The target was a type II toxin-antitoxin system HigB family toxin from Verrucomicrobiota.

Target sequence: MRIITRKFLEAAKRTHAKARAPLDHWFRITRAAQWRDFNQTRKTFAHADQVTAKSGRIVTVFNITNDFRLITAIHYNRQEVFTMRFLTHAEYSKNTWIASL

Starting antibody Fv, numbered sequentially along each chain: VH: EVKLLESGGGLVQPGGSQKLSCAASGFTLSFYAMSWVRQAPGKGLEWIGEILASDGDANYTPSLKDKFIISRDNAKNTLYLQMSKVRSEDTALYYCARKRMGYMDYWGQGTTLTVSS VL: DIVMTQAAFSNPVTLGTSASISCRSSKSITDPFGITALYWYLQKPGQSPQLLIYQGSNRYSGVPDRFSSSGSGTDFTLRISRVEAEDVGVYYCAQNYGELMTFGGGTKLEIK

The two are predicted to dock like this:
């Protein structure tokens, strides 16, 4: 999968030092993956969740450890993963991000 | 408060068809994956399948995939389980549940389907 | 399919003591992140199932800290410290690795 953008991930790692190694691990696995649908994504990351935002946008949520959530949009036909939000577990649990996407 | 309420159970003849409903309140059903789970009398839990948040894609327990259709009506905020060619072993309490990150956090009370023998 | 195996009954316990419930998967349910797709549910008599533990060892909101889960690979244990009368019921382990979910057969908690 092509990840859009690495700049977003670098910013997340600067803000959250504890997420650095886990985000690098997520990046390496995801860059090497060729997911064709959400079921294949879940075989790679069993914790992955699919949510429809209020805009109608379909997002895929990854646990980056128990403390962080990476919100992405995956275009399976283009083999692209867009990084949209990086949230703490507390921010994610408020569900306010669903309305903003 | 998240609530799920199943309905549409009752007595059905063998070989018949039945459609179960799950009315959701306190959340938008189409934002989440939803599951159906059944429990035959005196038996354990059996996962039937799920409908994904996207475009209504569904996954089923392989042995049940030709028998059940999971669907939803977003305007009614309602999940459905369509059953065909029911047999006595389909007698069970049927639950719907909201799914997140591989777990089911909210369950309905269930609706009982009885297939006459 | 990934088969989840449980004994039908736990060892009987006295109120206020600890209980352990074992679960085994037929193959690994741990993802490349090291997160285990293991879940525990309690079904109290006459009630719907309720979530206790998600993704290996995480307690769901409102679950007392006397509930804990451990294990890795294929062998998992739910431990209940200071068992209370309201803990009576059937405990199910489940896996959701990928698109399919499977439950164990359930373990009934027995109190002396």
């Amino acid at each position: 999968m092509r990840i859009i953008t690495r700049k977003f991930l670098e910013a997340a790692k600067r803000t959250h030092a504890k997420a650095r190694a886990p985000l690098d691990h997520w990046f390496r696995i995801t860059r090497a993956a060729q997911w064709r649908d959400f079921n294949q994504t879940r075989k790679t990351f069993a914790h992955a969740d699919q949510v429809t935002a209020k805009s109608g946008r379909i997002v895929t949520v990854f646990n980056i450890t128990n403390d962080f959530r990476l919100i992405t949009a995956i275009h399976y036909n283009r083999q692209e993963v867009f990084t949209m939000r990086f949230l703490t577990h507390a921010e994610y649990s408020k569900n306010t991000w669903i309305a903003s996407l | 408060e998240v609530k799920l309420l199943e309905s549409g159970g009752g007595l059905v003849q063998p070989g018949g068809s039945q459609k179960l409903s799950c009315a959701a309140s306190g959340f938008t059903l189409s934002f989440y994956a939803m599951s159906w789970v059944r429990q035959a009398p005196g038996k354990g839990l059996e996962w039937i399948g799920e409908i994904l948040a996207s475009d209504g894609d569904a996954n089923y327990t392989p042995s049940l995939k030709d028998k059940f259709i999971i669907s939803r009506d977003n305007a009614k905020n309602t999940l459905y389980l369509q059953m065909s060619k029911v047999r006595s072993e389909d007698t069970a309490l049927y639950y719907c549940a909201r799914k997140r990150m591989g777990y089911m956090d909210y369950w309905g009370q269930g609706t009982t389907l009885t297939v006459s023998s | 399919d990934i088969v989840m195996t449980q004994a039908a009954f736990s060892n009987p316990v006295t109120l206020g003591t600890s209980a352990s419930i074992s679960c085994r998967s037929s193959k690994s349910i741990t993802d490349p992140f090291g997160i285990t797709a293991l879940y525990w549910y309690l079904q109290k008599p006459g009630q719907s199932p309720q979530l206790l533990i998600y993704q290996g060892s995480n307690r769901y909101s409102g679950v007392p800290d006397r509930f804990s889960s451990s294990g890795s690979g294929t062998d998992f244990t739910l431990r209940i410290s200071r068992v209370e009368a309201e803990d009576v019921g059937v405990y199910y382990c489940a896996q959701n690795y990928g698109e399919l979910m499977t439950f164990g057969g359930g373990t009934k908690l027995e109190i002396k």

All structures and effects described here came from computed predictions rather than measurements, and may not reflect real binding.

## Step 1

The predicted effect of VH F31L/E50F with VL E99D on binding was strongly negative. VH Phe31 had rested against target Thr52, Ala53, Lys54 and Ile98, VH Glu50 had formed a salt bridge with target Arg42, and VL Glu99 had touched target Asn39. The variant could not be placed reliably. Losing the charge pair was a plausible cause, although the substitutions were not tested separately.

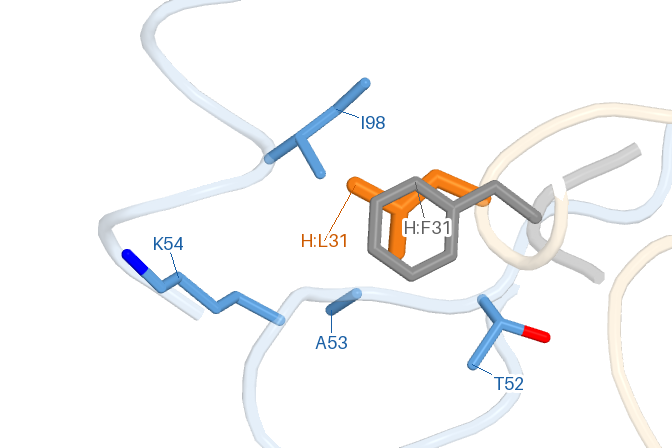
VH F31L near target Thr52, Ala53, Lys54 and Ile98, with the old side chain gray, the new one orange and target residues blue. In every panel, a dashed line is a polar contact in that particular model; the discussion ignores those that don't recur across predictions.

## Step 2

With VH S30H/S54T and VL P32T, the binder was expected to bind less avidly. VH Ser30 had made a backbone hydrogen bond to target Thr52, VH Ser54 had hydrogen-bonded to target Gln50 beside Ile58, and VL Pro32 had met target Thr44. No dependable complex emerged to show whether added bulk or lost proline rigidity mattered more.

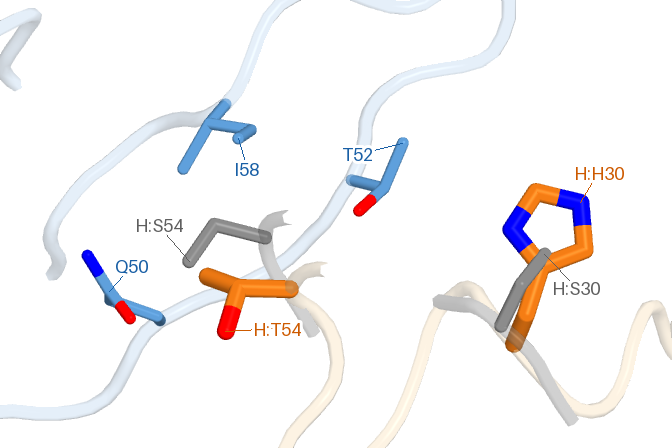
VH S30H/S54T with target Gln50, Thr52 and Ile58.

## Step 3

VH M101I with VL Y54W, compared with the starting design, produced much looser predicted binding. VH Met101, in CDR-H3, had lain against target His47 and Asp49, while framework VL Tyr54 had only grazed target His89. A branched isoleucine or a larger ring may have fitted poorly, but the new arrangement was uncertain.

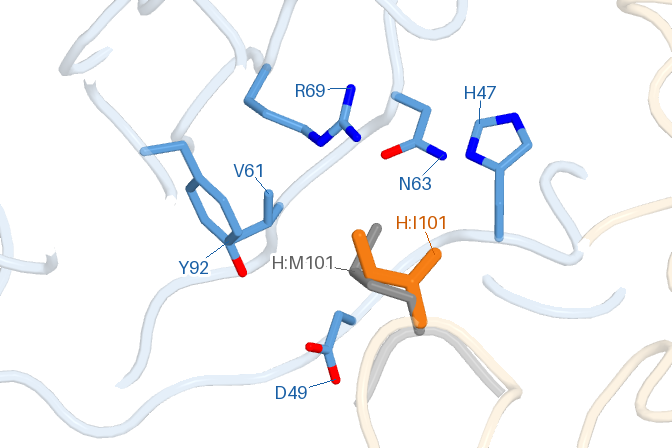
VH M101I among target His47, Asp49, Val61 and Tyr92.

## Step 4

The modelled effect of VH Y32F was positive. In CDR-H1, the tyrosine had only brushed target Asn95 and Ile98, whereas phenylalanine settled against Ile98. Removing the hydroxyl probably suited this aliphatic neighbour. Elsewhere, VL Glu99 gained a salt bridge with target Lys43, and VH Ser30 lost its bond to target Thr52. The variant became the best design so far.

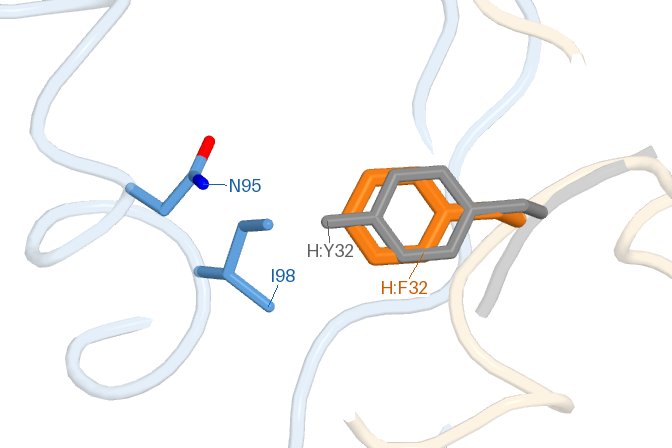
VH Y32F beside target Asn95 and Ile98.

## Step 5

With VH R100Y, the binder was predicted to bind far less avidly. VH Arg100 had lain along target Tyr92 and hydrogen-bonded to both Tyr92 and Asn95. The variant's position was unresolved, but a rigid phenol probably could not match the reach and multiple hydrogen-bond donors of arginine.

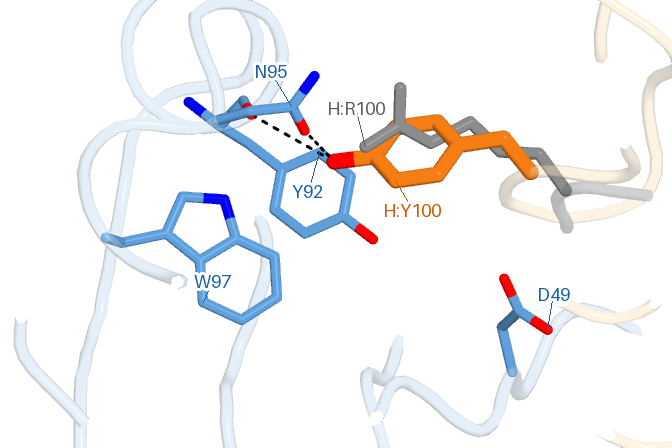
VH R100Y near target Asp49, Tyr92 and Asn95.

## Step 6

VH F32L/N59L with VL D31N, set against the best design so far, produced much looser computed binding. VH Phe32 had contacted target Ile98, VH Asn59 had hydrogen-bonded to target Asn39, and VL Asp31 to target His47 and the Ala46 backbone. Leucine cannot form side-chain hydrogen bonds, and asparagine lacks aspartate's charge. Without a reliable complex, neither loss could be singled out.

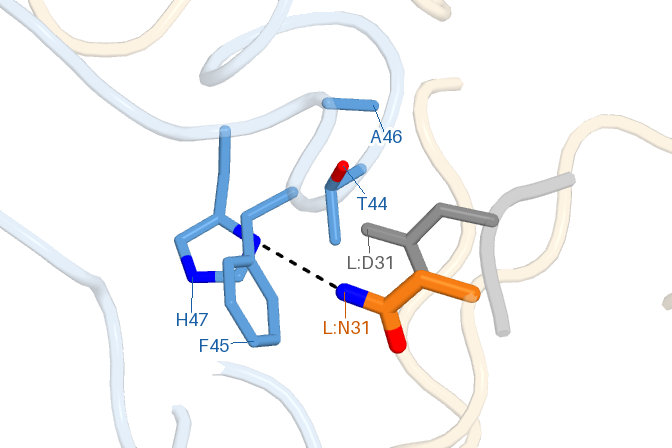
VL D31N beside target Thr44, Phe45, Ala46 and His47.

## Step 7

The expected effect of VH L52M/R100M was strongly negative. VH Leu52, in CDR-H2, had leaned on target Phe38. Methionine at VH position 100 kept a long chain but lacked the group that had bonded to target Tyr92 and Asn95. The variant had no clear placement; its result agreed with step 5, though either substitution could have contributed.

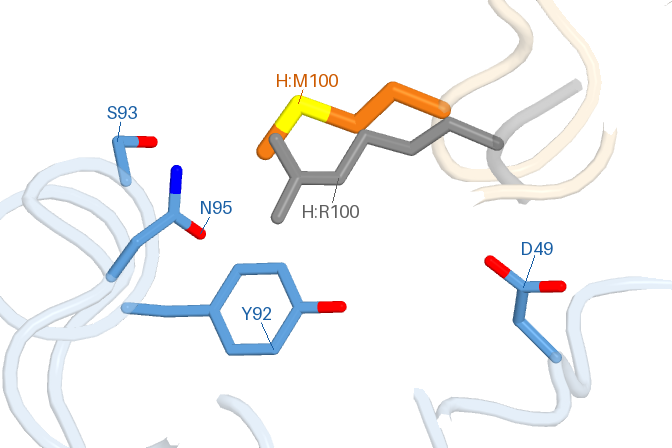
VH R100M near target Asp49, Tyr92 and Asn95.

## Step 8

With VH F32Q and VL Y97E, the modelled binder bound much less avidly. Polar side chains replaced two rings: VH Phe32 against target Ile98, and VL Tyr97, which had touched target Ala46 and hydrogen-bonded to the Lys43 backbone. No trustworthy complex formed, suggesting that nearby positive charges on the target were not enough for glutamate to offset these losses.

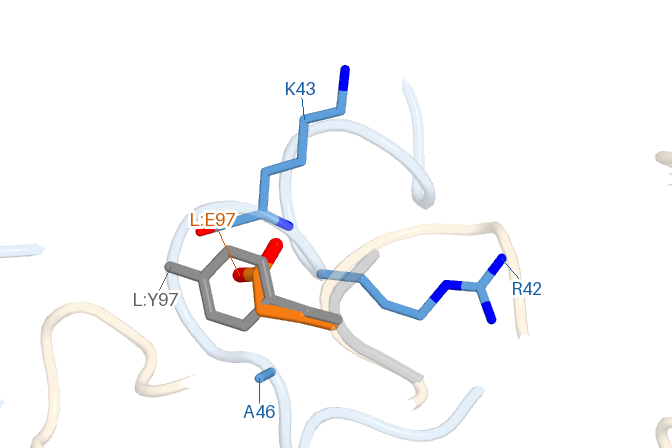
VL Y97E, overlaid on the earlier design's pose, with target Arg42, Lys43 and Ala46.

## Step 9

VH M101K, relative to the best design so far, produced much looser predicted binding. The methionine had nestled against target Asp49 and Val61, with a backbone hydrogen bond to Asp49. Lysine might have paired with that aspartate, yet no convincing complex appeared. The site probably favored an uncharged chain that could shed water beside Val61.

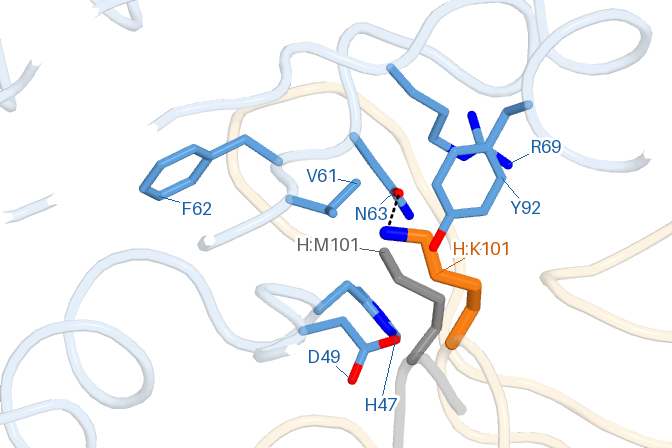
VH M101K among target His47, Asp49, Val61, Arg69 and Tyr92.

## Step 10

The computed effect of VH K99N with VL I35L was strongly negative. VH Lys99 had sat close to the like charge of target Arg42, and VL Ile35 against target His47. Removing a repulsion while keeping a hydrophobic residue looked harmless, but the variant could not be positioned with confidence. The earlier contacts did not explain this.

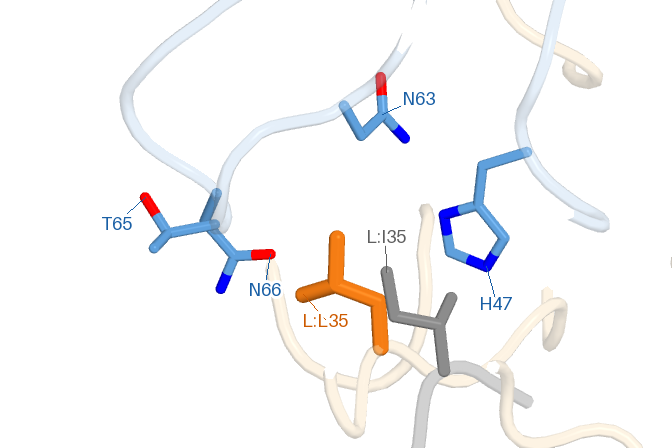
VL I35L near target His47, Asn63, Thr65 and Asn66.

## Step 11

With VH L52T/M101S and VL N96W, the binder was expected to bind far less avidly. The VH substitutions shortened nonpolar side chains that had met target Phe38, Asp49 and Val61. Tryptophan added bulk where VL Asn96 had scarcely reached target Arg42 and Ala46. Lost packing or crowding could have been responsible, as the new geometry remained uncertain.

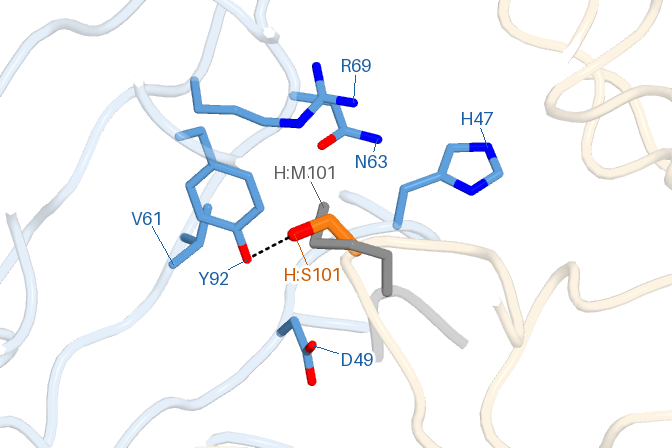
VH M101S among target His47, Asp49, Val61 and Tyr92.

## Step 12

VH L52N/N59D with VL E99L, compared with the best design so far, produced much looser modelled binding. The substitutions put an amide beside target Phe38, charged the hydrogen-bond partner of target Asn39, and removed the acid paired with target Lys43. Each may have mismatched its surroundings, but there was no reliable structure to tell them apart.

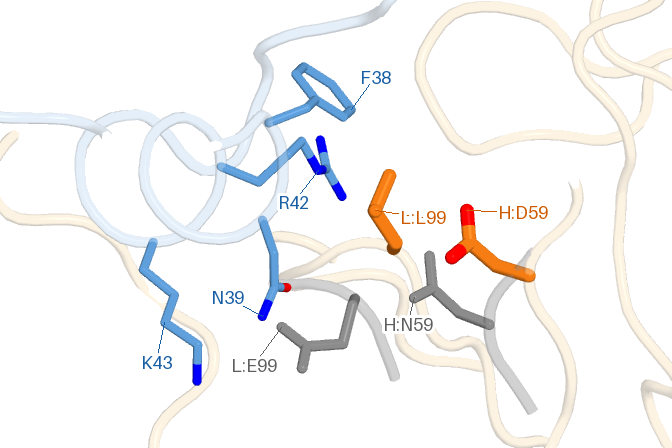
VL E99L and VH N59D with target Phe38, Asn39, Arg42 and Lys43.

## Step 13

The predicted effect of VL F33N/I35F was positive. In CDR-L1, Phe33 had contacted target His25, Ile29, Phe45 and His47. The smaller Asn33 stayed against His25 and Phe45 and added hydrogen bonds to His25 and the Thr44 backbone. VL Phe35 kept the isoleucine's contact with target His47 and also reached Asn63.

Together, these gains apparently outweighed the lost bonds from VL Asp31 to target His47 and from VL Glu99 to target Lys43. Both substitutions were carried forward.

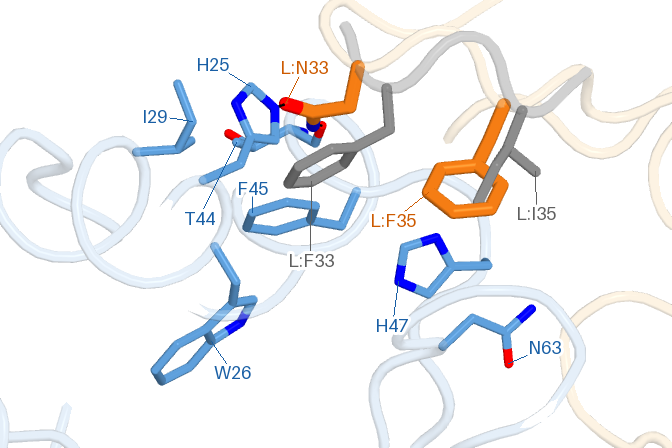
VL F33N/I35F with target His25, Thr44, Phe45, His47 and Asn63.

## Step 14

With VH A33I/A53P/S54A, the binder was predicted to bind much more avidly. VH Ala33 had hardly touched target Gln50, whereas Ile33 reached target Phe38. VH Pro53 lay against target Gln50 and Val51, giving up alanine's backbone bond to Thr52. VH Ala54 remained beside target Ile58 and bonded to Gln50 through its backbone, without needing serine's hydroxyl. VL Pro32 also gained contacts with target His25 and Thr44.

Added nonpolar packing and a stiffer CDR-H2 may both have helped, and the three substitutions were retained as a set.

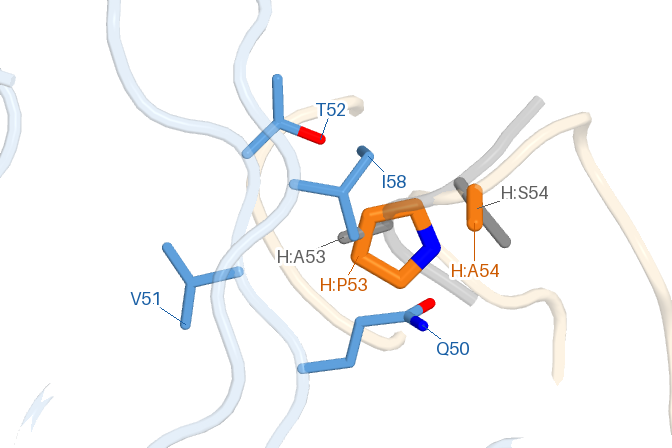
VH A53P/S54A against target Gln50, Val51, Thr52 and Ile58.

## Step 15

VL A37M, set against the best design so far, produced roughly equivalent computed binding. Methionine filled out alanine's marginal contact with target Ala46 and His47, and VL Asp31 regained its bond to His47. However, VL Tyr97 lost its bond to the target Lys43 backbone, and VL Gln55 its packing against His47. Gains and losses seemed to cancel, and alanine was kept.

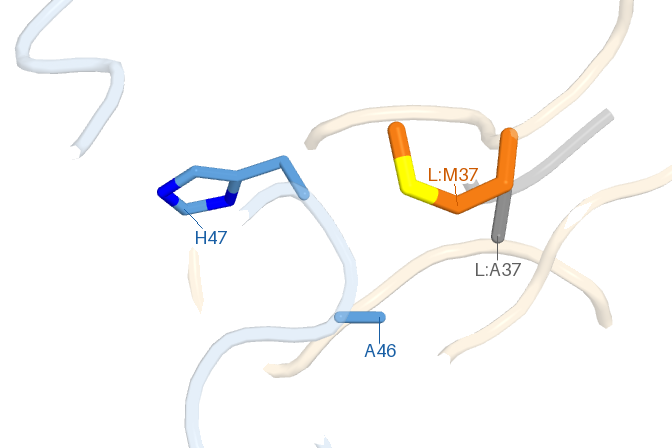
VL A37M beside target Ala46 and His47.

## Step 16

The expected effect of VH P53V with VL F35L was strongly negative. VH Pro53 had fitted against target Gln50 and Val51, and VL Phe35 had spanned target His47, Asn63 and Thr65. The variant, whose placement was uncertain, gave up both a backbone constraint and a broad ring. As in step 10, leucine at VL position 35 was not tested alone.

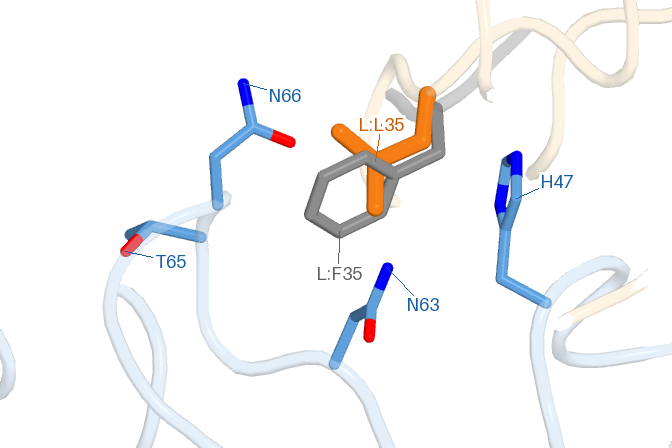
VL F35L near target His47, Asn63, Thr65 and Asn66.

## Step 17

With VH L52I, the modelled binder bound far less avidly. Leucine's contact had been target Phe38, and its isomer yielded no credible complex. Since size and hydrophobicity were unchanged, shape probably mattered. That reading also fitted the combinations containing methionine, threonine or asparagine here.

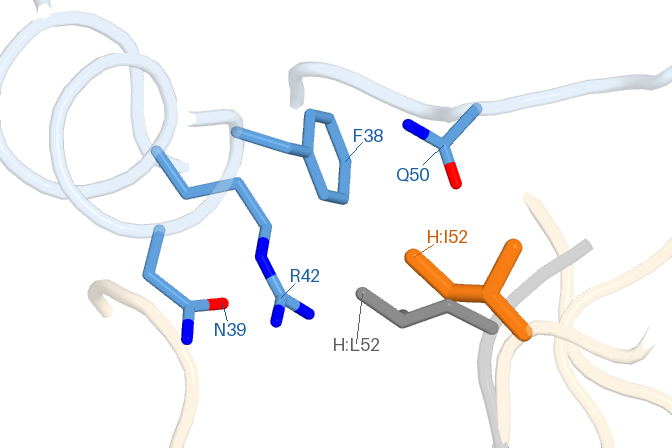
VH L52I, overlaid on the earlier design's pose, with target Phe38, Asn39, Arg42 and Gln50.

## Step 18

VH F31V with VL N96K, relative to the best design so far, produced about the same predicted binding. VH Val31 kept the backbone bond to target Thr52 and the contact with Ile98, but lost the ring's packing against Thr52 and Lys54. VL Lys96, replacing an asparagine that had grazed target Ala46, approached the like charge of target Arg42.

Perhaps in compensation, VH Lys99 no longer sat near that arginine, and VH Ser30 regained its bond to target Thr52. Neither substitution was kept.

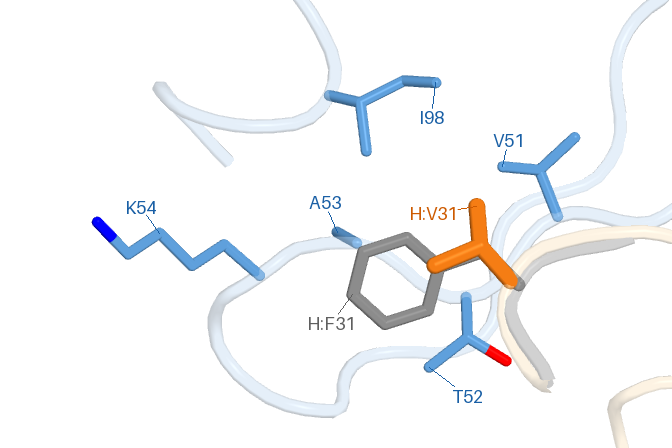
VH F31V near target Thr52, Ala53, Lys54 and Ile98.

## The resulting design

The best design overall came from step 14 and carried VH Y32F/A33I/A53P/S54A and VL F33N/I35F. It had a confidently modelled interface and was predicted to bind far better than the starting antibody.

Final sequence: VH: EVKLLESGGGLVQPGGSQKLSCAASGFTLSFFIMSWVRQAPGKGLEWIGEILPADGDANYTPSLKDKFIISRDNAKNTLYLQMSKVRSEDTALYYCARKRMGYMDYWGQGTTLTVSS VL: DIVMTQAAFSNPVTLGTSASISCRSSKSITDPNGFTALYWYLQKPGQSPQLLIYQGSNRYSGVPDRFSSSGSGTDFTLRISRVEAEDVGVYYCAQNYGELMTFGGGTKLEIK

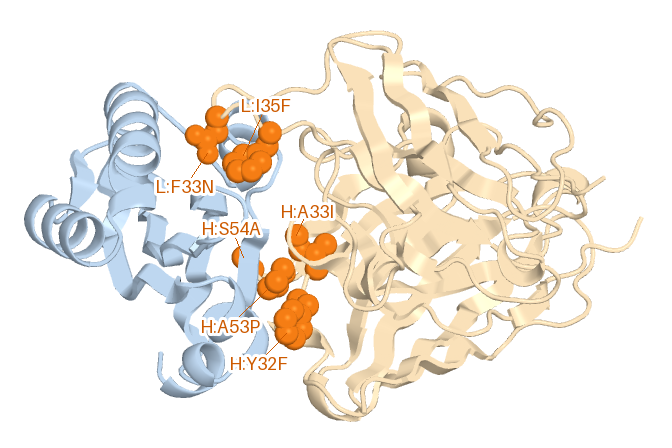
The whole final complex, with the target pale blue, the binder pale orange and side chains that differ from the start as orange spheres.

## What the predictions favored

Single substitutions gave the clearest guidance. The predictions favored leucine at VH 52 against target Phe38, arginine at VH 100 bonding to target Tyr92 and Asn95, and uncharged methionine at VH 101 beside target Asp49 and Val61. At VH 32, phenylalanine suited target Ile98 better than tyrosine did.

As groups, they favored nonpolar VH Ile33, Pro53 and Ala54 along target Phe38, Gln50, Val51 and Ile58, and a small polar VL Asn33 by target His25 with an aromatic VL Phe35 over His47. Polar anchors also persisted, though none was tested alone: VH Glu50 with target Arg42, VH Asn59 with target Asn39, and VL Asp31 and Tyr97 with the target backbone at Ala46 and Lys43.

VH 31 and VL 37 and 96 tolerated some change without predicted gain. The substitutions to avoid were tyrosine at VH 100, lysine at VH 101 and even the seemingly conservative isoleucine at VH 52.